This site on a YpoC-like domain-containing protein from Bacillaceae poses a problem of mixed chemistry. Across a loop and its neighbouring helices, hydrophobic side chains lie among acidic and basic ones. A binder has to cover the nonpolar surface while leaving nearby charged groups with either a partner or access to water.

Target sequence: MDNDKIISDITEKWNARKEHLTSLFRNRDKSAVKVPMDEAIDAFLTFLFVMNGKRRPDKEIFQDDLIGLEYKPINLDERLSFILKKPNQYHSFVQLNELYLELLKLYAKMKIRKYKK

Starting nanobody (VHH), 118 residues: QVQLVESGGGLVQPGGSLRLSCAASGFTISGRSMIWVRQAPGKGPEWIAYIGAKGTTIRDDSTKGRFTISRDNAKNTLYLQMTSLKPEDTALYYCARFSLSNKFSHYRGPGTQVTVSS

Predicted structure:
């Protein structure tokens, strides 16, 4: 599978999920946000490993598994811990969106370096 | 082999205090995110405290500041200081490595029982 295709698919799904989650939070439907948030967090982890050219572990992912990744947000484990503890809160959605934006920015910079030679 | 072993639980009267310990072996807790979780009989697990790789702590609001997580890297031991204990704090308490992909990691100890009762 082409890594750029995988990342494009995740990005498209994230844009749709943002609209869906925004509507759910506006309607204060806290029970309905958990599954989309969990799916988005899972997709974020896939994005992270794939953009670094690494296989995502089949087992549980711990901070140690991030050590070899060249491109990652700062303080990722602490930021994800907040999101995972309170996935039903709007603040967690805001923080997850910031993580996605940071990854997209890193990915764009990585692609520019790759093609500017 | 990786192991986490909790201790310090027991029977305590309401208003009492306990310090729980979690001794780690086979890996170091320094620089790693760790959590305390509790589970009352017949109920789901509940996050109560987190300590991050750099020492940042997150506590569950339901304990209203009564529980404090800390660690001693030299002893490779995680702590939970519990004060003003209430009957609703009765549960099995265990420590675990924080998992980025699984909220309640299977990398945990067997737990230590805390019973708050007159």
């Amino acid at each position: 599978m082409d890594n750029d295709k995988i990342i494009s698919d995740i990005t498209e799904k994230w844009n749709a999920r943002k609209e869906h989650l925004t509507s759910l939070f506006r309607n204060r439907d806290k029970s309905a946000v958990k599954v989309p948030m969990d799916e988005a967090i899972d997709a974020f982890l896939t994005f992270l490993f794939v953009m670094n050219g690494k296989r995502r572990p089949d087992k549980e992912i711990f901070q140690d598994d991030l050590i070899g990744l060249e491109y990652k947000p700062i303080n990722l484990d602490e930021r994800l811990s907040f999101i995972l503890k309170k996935p039903n809160q709007y603040h967690s959605f805001v923080q997850l969106n910031e993580l996605y934006l940071e990854l997209l920015k890193l990915y764009a910079k990585m692609k520019i370096r790759k093609y500017k030679k | 082999q990786v192991q986490l072993v909790e201790s310090g639980g027991g029977l305590v009267q309401p208003g009492g205090s306990l310090r729980l310990s979690c001794a780690a072996s086979g890996f170091t807790i320094s620089g790693r995110s760790m959590i305390w979780v509790r589970q009352a009989p017949g109920k789901g697990p509940e996050w109560i405290a987190y300590i991050g790789a750099k020492g940042t702590t997150i506590r569950d609001d339901s304990t209203k500041g009564r529980f404090t997580i800390s660690r001693d890297n030299a002893k490779n031991t995680l702590y939970l200081q519990m004060t003003s204990l209430k009957p609703e704090d009765t549960a099995l308490y265990y420590c675990a490595r924080f998992s980025l992909s699984n909220k309640f990691s299977h990398y945990r100890g067997p737990g230590t029982q805390v019973t708050v009762s007159s």

Residues are numbered sequentially along each chain, without an antibody numbering scheme. All structures and outcomes are computed rather than measured, with each effect drawn from a comparison of predicted interfaces. Every mutant is built on the baseline, the best design so far, and judged against it.

## Mutant 1: R32K and S105F

With R32K in CDR1 and S105F in CDR3, predicted affinity decreases. In the baseline, binder R32 forms a salt bridge with target D64, and binder S105 hydrogen-bonds to target E60. The mutant cannot be placed reliably on the target, so its contacts are unknown. Lysine keeps the charge but changes its geometry, and phenylalanine has no hydroxyl, so either could be responsible. Neither is kept.

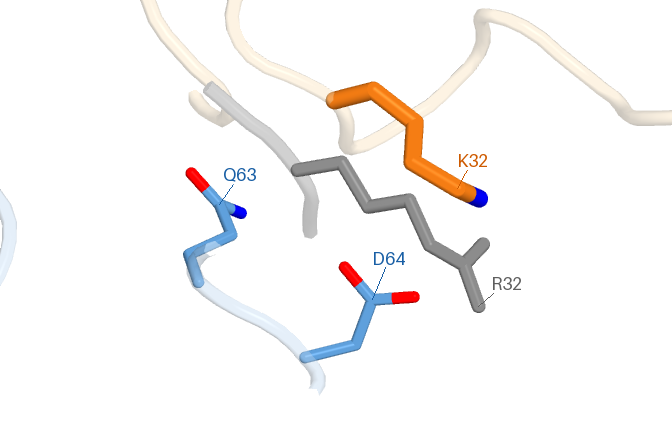
R32K beside target Q63 and D64, with the old side chain in gray, the new one in orange and target residues in blue. Here and below, any dashes link polar atoms that lie close in one sampled model; the text counts only contacts that most of the models share.

## Mutant 2: L100F and S101T

L100F and S101T change adjacent CDR3 residues, and computed binding goes up. Binder L100 lies against target I61, L66, D77 and L80 and shares a backbone-to-backbone hydrogen bond with I61. F100 preserves all of this and extends to target F62, Q63 and L84. Binder T101 retains serine's packing and hydrogen bond at target I61 and adds a bond to the backbone of target K59.

Elsewhere, binder Y50 gains a hydrogen bond to target S81, while binder S33 loses its bond to target D77 and binder N102 and H106 lose contacts with target E60. Fuller coverage of the hydrophobic patch by the ring is a plausible explanation, but the two mutations are not tested separately. Both enter the baseline.

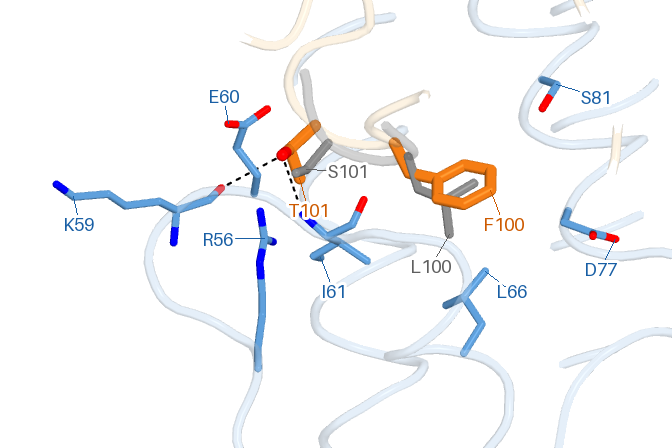
L100F and S101T with target R56, K59, E60, I61, L66, D77 and S81.

## Mutant 3: G31R

G31R in CDR1 leaves predicted affinity essentially unchanged. Glycine only grazes target Q63, and the much longer arginine does no more, although binder N102 regains contact with target E60. The added charge apparently finds no partner at this edge of the interface. The baseline keeps G31.

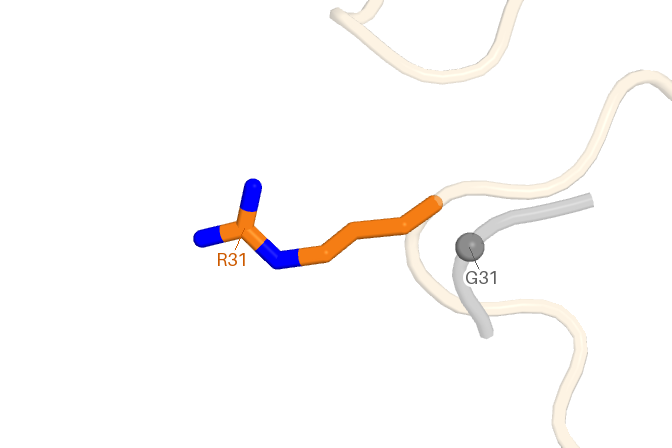
G31R, with no target residue near enough to be drawn.

## Mutant 4: Y50F

Predicted affinity increases with Y50F in CDR2. The tyrosine rests against target S81 and hydrogen-bonds to it. Phenylalanine gives up that bond but lies more broadly along the helix, touching target D77, E78 and S81. Binder S33 and the backbone of binder A53 gain hydrogen bonds to target D77, and binder I58 meets target E78. In exchange, binder F100 loses target L84, and binder T101 loses its bond to target K59.

Removing the hydroxyl may let this face of the nanobody settle better against the helix, which would outweigh the lost hydrogen bond. Y50F is carried forward.

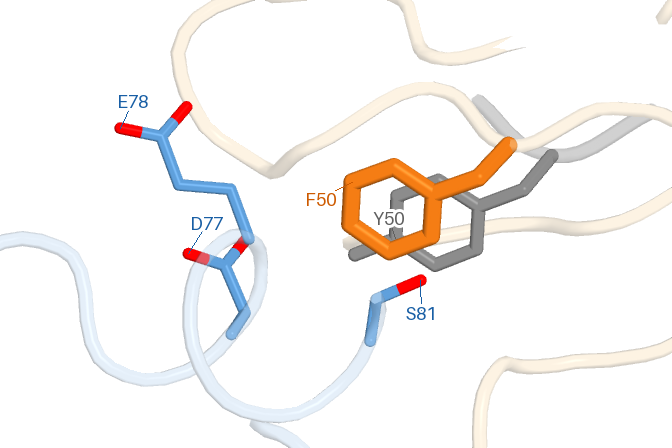
Y50F alongside target D77, E78 and S81.

## Mutant 5: F100W and K103E

Combining F100W and K103E in CDR3 sends computed binding sharply down. W100 keeps the backbone bond to target I61 and most of the packing, trading target L76 for L45 and L84. Binder K103 hydrogen-bonds to the backbone of target K85, whereas E103 only brushes target K34 and K85. Binder F50 also loses target D77 and E78, and binder S33 loses its bond to target Q63.

The larger ring may shift the binder on the helix, or the charge reversal may be costly, and this pair cannot distinguish the two. The baseline stands.

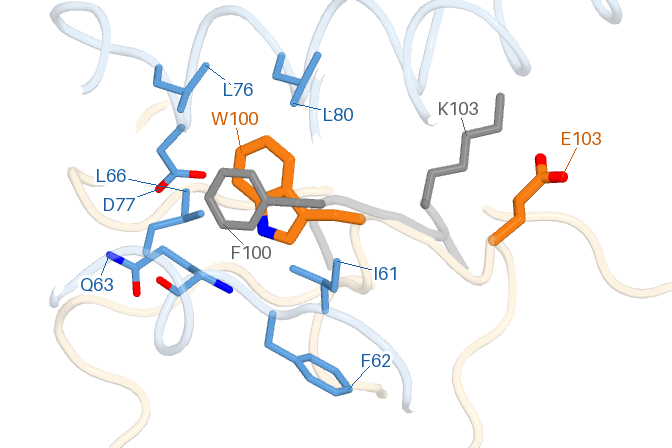
F100W and K103E with target I61, F62, Q63, L66, L76, D77 and L80.

## Mutant 6: S33R

S33R in CDR1 brings a large decrease in predicted affinity. The baseline serine hydrogen-bonds to target Q63 and D77, and the mutant yields no dependable bound structure. Arginine might seem a natural partner for the nearby acids, but it is probably too long for a space that serine already spans. S33 stays.

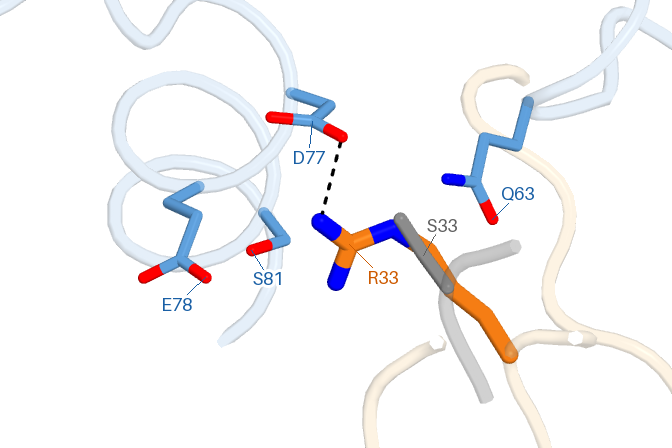
S33R near target Q63, D77, E78 and S81.

## Mutant 7: F50S

Computed binding goes down with F50S in CDR2. The serine makes a hydrogen bond to target K85, but the ring's packing against target D77, E78 and S81 disappears, as do the bonds from binder S33 and A53 to target D77. Taken with the tyrosine result, this suggests that the position benefits more from a nonpolar ring than from a hydroxyl. The baseline retains F50.

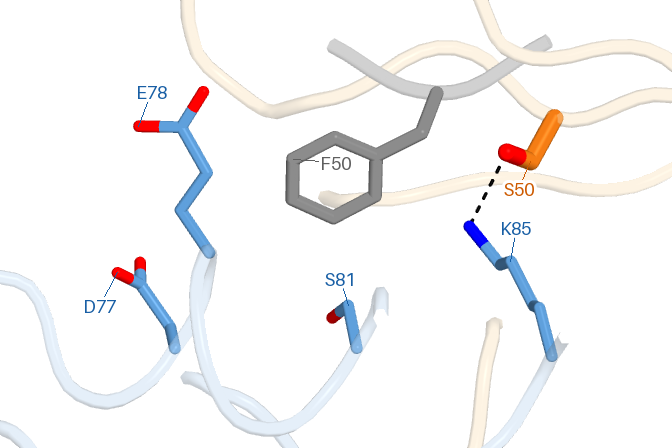
F50S with target D77, E78, S81 and K85.

## Mutant 8: R59W and S99H

When R59W in CDR2 is paired with S99H in CDR3, predicted affinity decreases steeply. In the baseline, binder R59 hardly reaches target K85, while binder S99 hydrogen-bonds to target E60 and sits against E60 and F62. The mutant's placement is too uncertain to assign contacts. Histidine could crowd the target loop, though the tryptophan may contribute as well. Both are dropped.

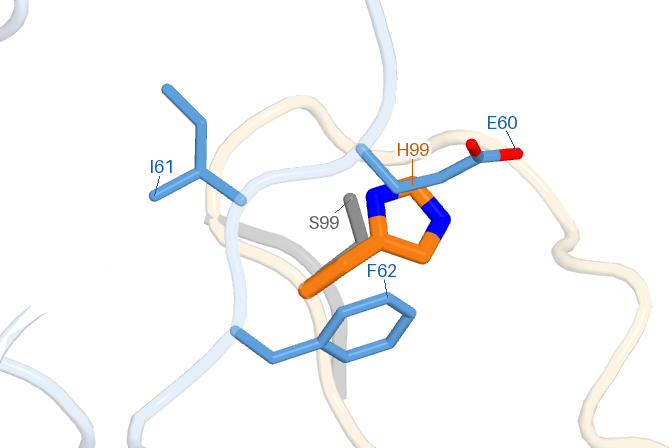
S99H beside target E60, I61 and F62.

## Mutant 9: F100R

F100R in CDR3 drives computed binding far down. The phenylalanine nestles among target I61, F62, Q63, L66, L76, D77 and L80, and no trustworthy complex emerges with arginine in its place. Burying a charge in these largely hydrophobic surroundings probably costs more than target D77 could repay. F100 remains.

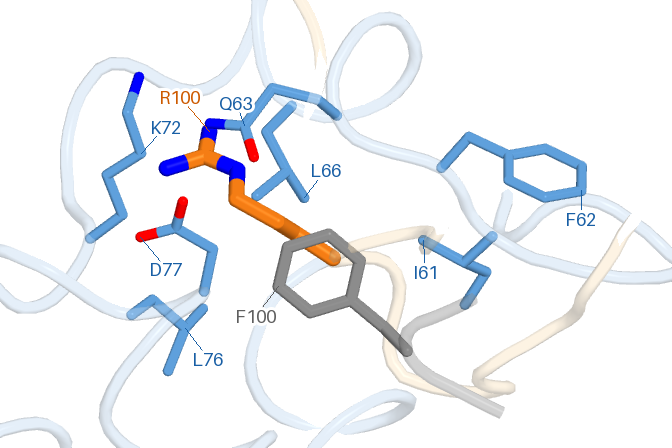
F100R, laid onto the baseline's pose, with target I61, F62, Q63, L66, K72, L76 and D77.

## Mutant 10: T101L

Predicted affinity holds about level with T101L in CDR3. Threonine touches target I61 and hydrogen-bonds to its backbone. Leucine loses the bond but spreads across target L45, R56, K59, E60 and I61. Meanwhile, binder S99 picks up a bond to the target I61 backbone, and binder H106 bonds to target E60. Gains and losses appear to cancel, and the baseline keeps T101.

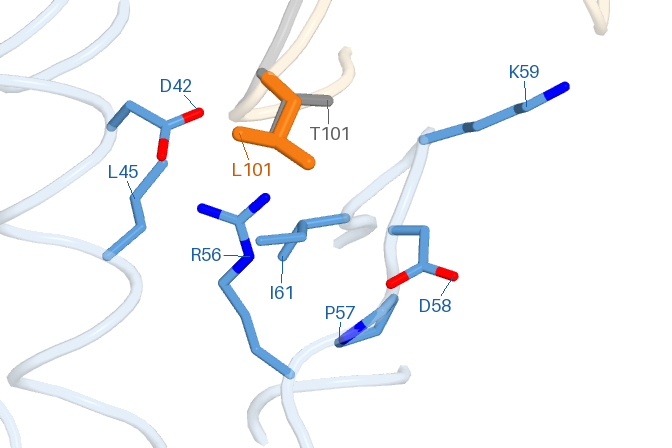
T101L among target D42, L45, R56, P57, D58, K59 and I61.

## Mutant 11: R59Y

With R59Y in CDR2, computed binding goes down. Arginine has only a glancing contact with target K85, and tyrosine has no consistent contact at all. Elsewhere, binder I58 moves from target E78 to S81 and F82, binder F50 loses target D77, and binder F100 loses target Q63. The residue's own contacts do not explain the result, so the effect may be indirect. R59 is retained.

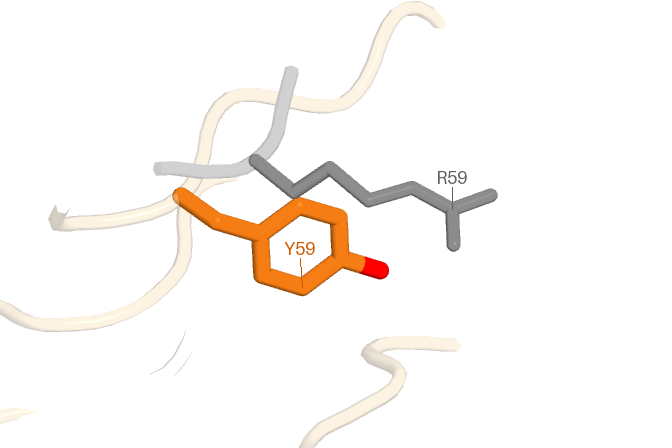
R59Y, with no target residue within drawing range.

## Mutant 12: S99L

Predicted affinity decreases greatly with S99L in CDR3. Leucine cannot reproduce serine's side-chain hydrogen bond to target E60, and it needs more room beside target E60 and F62. Without a reliable model of the mutant complex, lost bonding and crowding cannot be told apart. Still, this mutation isolates position 99 and, in keeping with the histidine mutant, suggests that it needs a small polar residue. The serine stays.

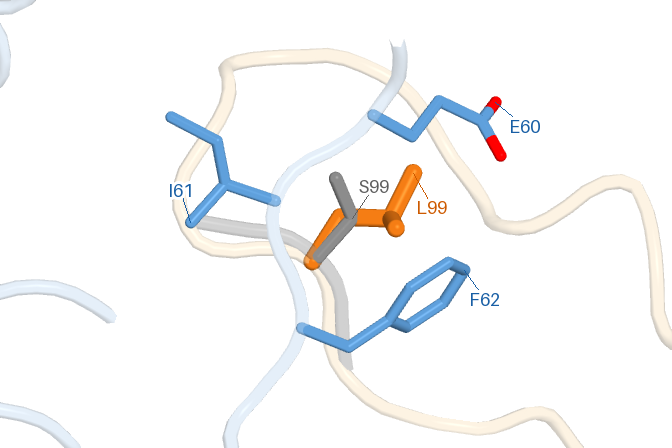
S99L next to target E60, I61 and F62.

## Mutant 13: T101A and K103Q

T101A and K103Q, both in CDR3, make little difference to computed binding. A101 still touches target I61 but loses the hydrogen bond to its backbone, which binder S99 now supplies. Q103 replaces lysine's bond to the target K85 backbone with a bond to the backbone of target L84, and also leans on that residue. Such replacement contacts may explain why the pair is tolerated. Neither mutation is adopted.

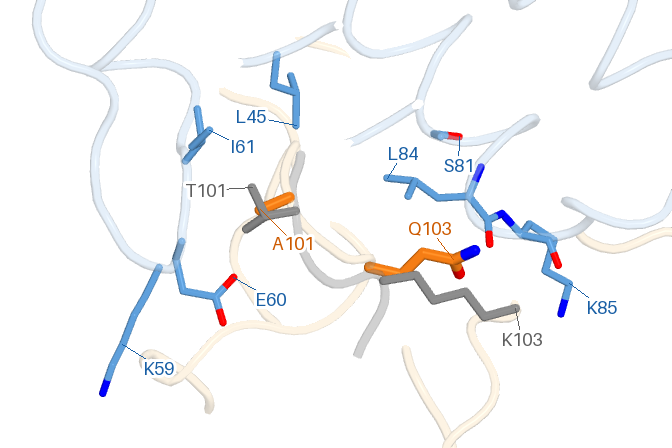
T101A and K103Q with target L45, K59, E60, I61, S81, L84 and K85.

## Mutant 14: R32K and S105I

R32K in CDR1 together with S105I in CDR3 takes computed binding down by a wide margin. K32 still touches target D64 but lacks arginine's salt bridge. I105 has no hydroxyl and bonds to target E60 through its own backbone. Poorer pairing with these target acids is a reasonable inference, and it would also fit mutant 1, but neither mutant separates position 32 from 105. The baseline is unchanged.

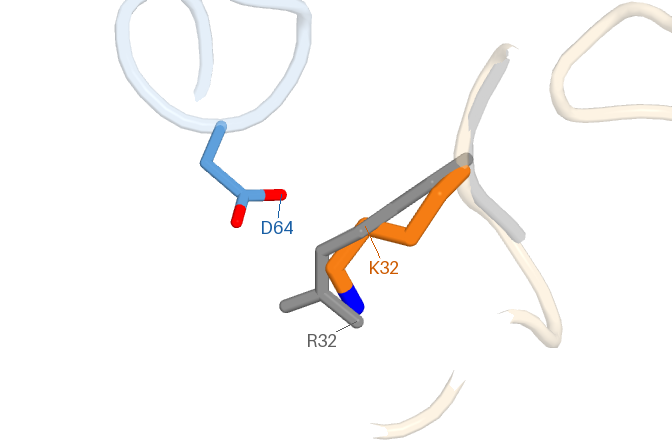
R32K with target D64.

## Mutant 15: Y107A

Y107A shortens a side chain at the end of CDR3, and predicted affinity increases. Alanine touches target F62, as tyrosine does. Elsewhere, binder R32 gains contact with target Q63, binder F98 reaches target L80, and binder H106 hydrogen-bonds to target E60, while binder S33 loses its bond to target D77. The ring seems dispensable, and removing it may let neighbouring residues seat more closely. Y107A joins the baseline.

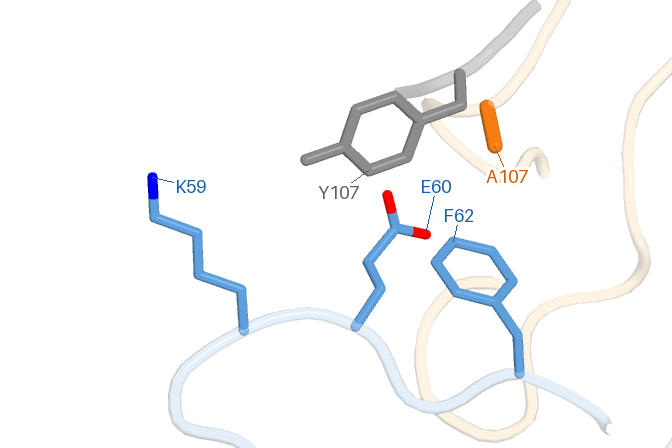
Y107A near target K59, E60 and F62.

## Mutant 16: T101E

T101E in CDR3 causes a steep decrease in predicted affinity. Glutamate keeps contact with target I61 and forms a salt bridge with target R56, but it loses threonine's bond to the I61 backbone and sits close to the negative charge of target D42. Binder S99 also loses its hydrogen bond to target E60. Because the leucine and alanine mutants lose the threonine bond without evident harm, the added charge is the likelier cause. The mutation is not kept.

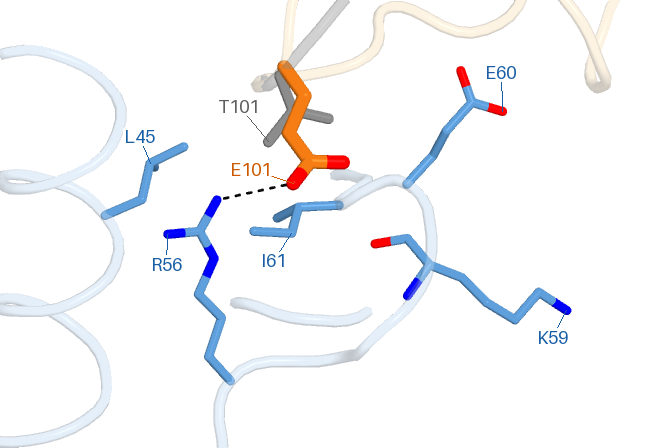
T101E with target L45, R56, K59, E60 and I61.

## What this target wants

The best design overall is mutant 15, which carries Y50F, L100F, S101T and Y107A. Its predicted affinity is far higher than that of the start, and its interface is modelled with confidence.

Final sequence: QVQLVESGGGLVQPGGSLRLSCAASGFTISGRSMIWVRQAPGKGPEWIAFIGAKGTTIRDDSTKGRFTISRDNAKNTLYLQMTSLKPEDTALYYCARFSFTNKFSHARGPGTQVTVSS

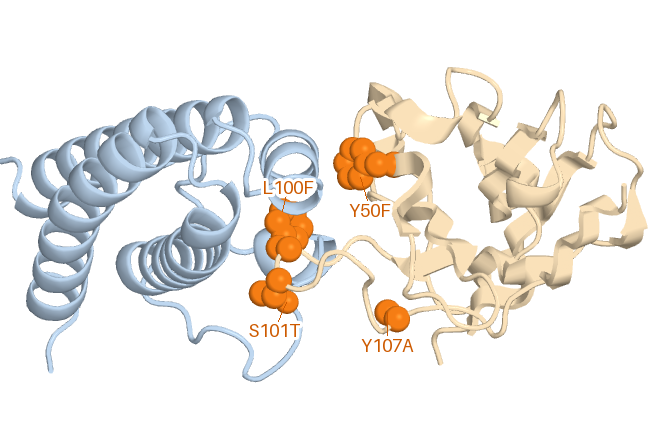
The whole final complex, with the target in pale blue, the binder in pale orange and the side chains that differ from the start as orange spheres.

The predictions favor phenylalanine at binder position 100, covering the patch around target I61, F62, L66, L76 and L80, and at binder position 50, along target D77, E78 and S81. Binder F98 adds packing on the same helix, though it is never varied. Arginine is strongly disfavored at 100, and tryptophan is suspect, having been tried only with K103E. At 50, both tyrosine and serine fall short of phenylalanine.

Around these rings, the predictions favor small polar residues: binder S33 by target Q63 and D77, and binder S99 by target E60. Bulky replacements fare badly at both. They also support keeping binder R32, which pairs with target D64, and binder S105, although those two are changed only together. Binder R59 is preferred to tyrosine despite its marginal contact, and alanine is preferred to tyrosine at binder position 107.

Binder position 101 accepts uncharged side chains of several sizes. Glutamate is the one to avoid there, since computed binding goes far down even with a salt bridge to target R56, probably because target D42 lies so close.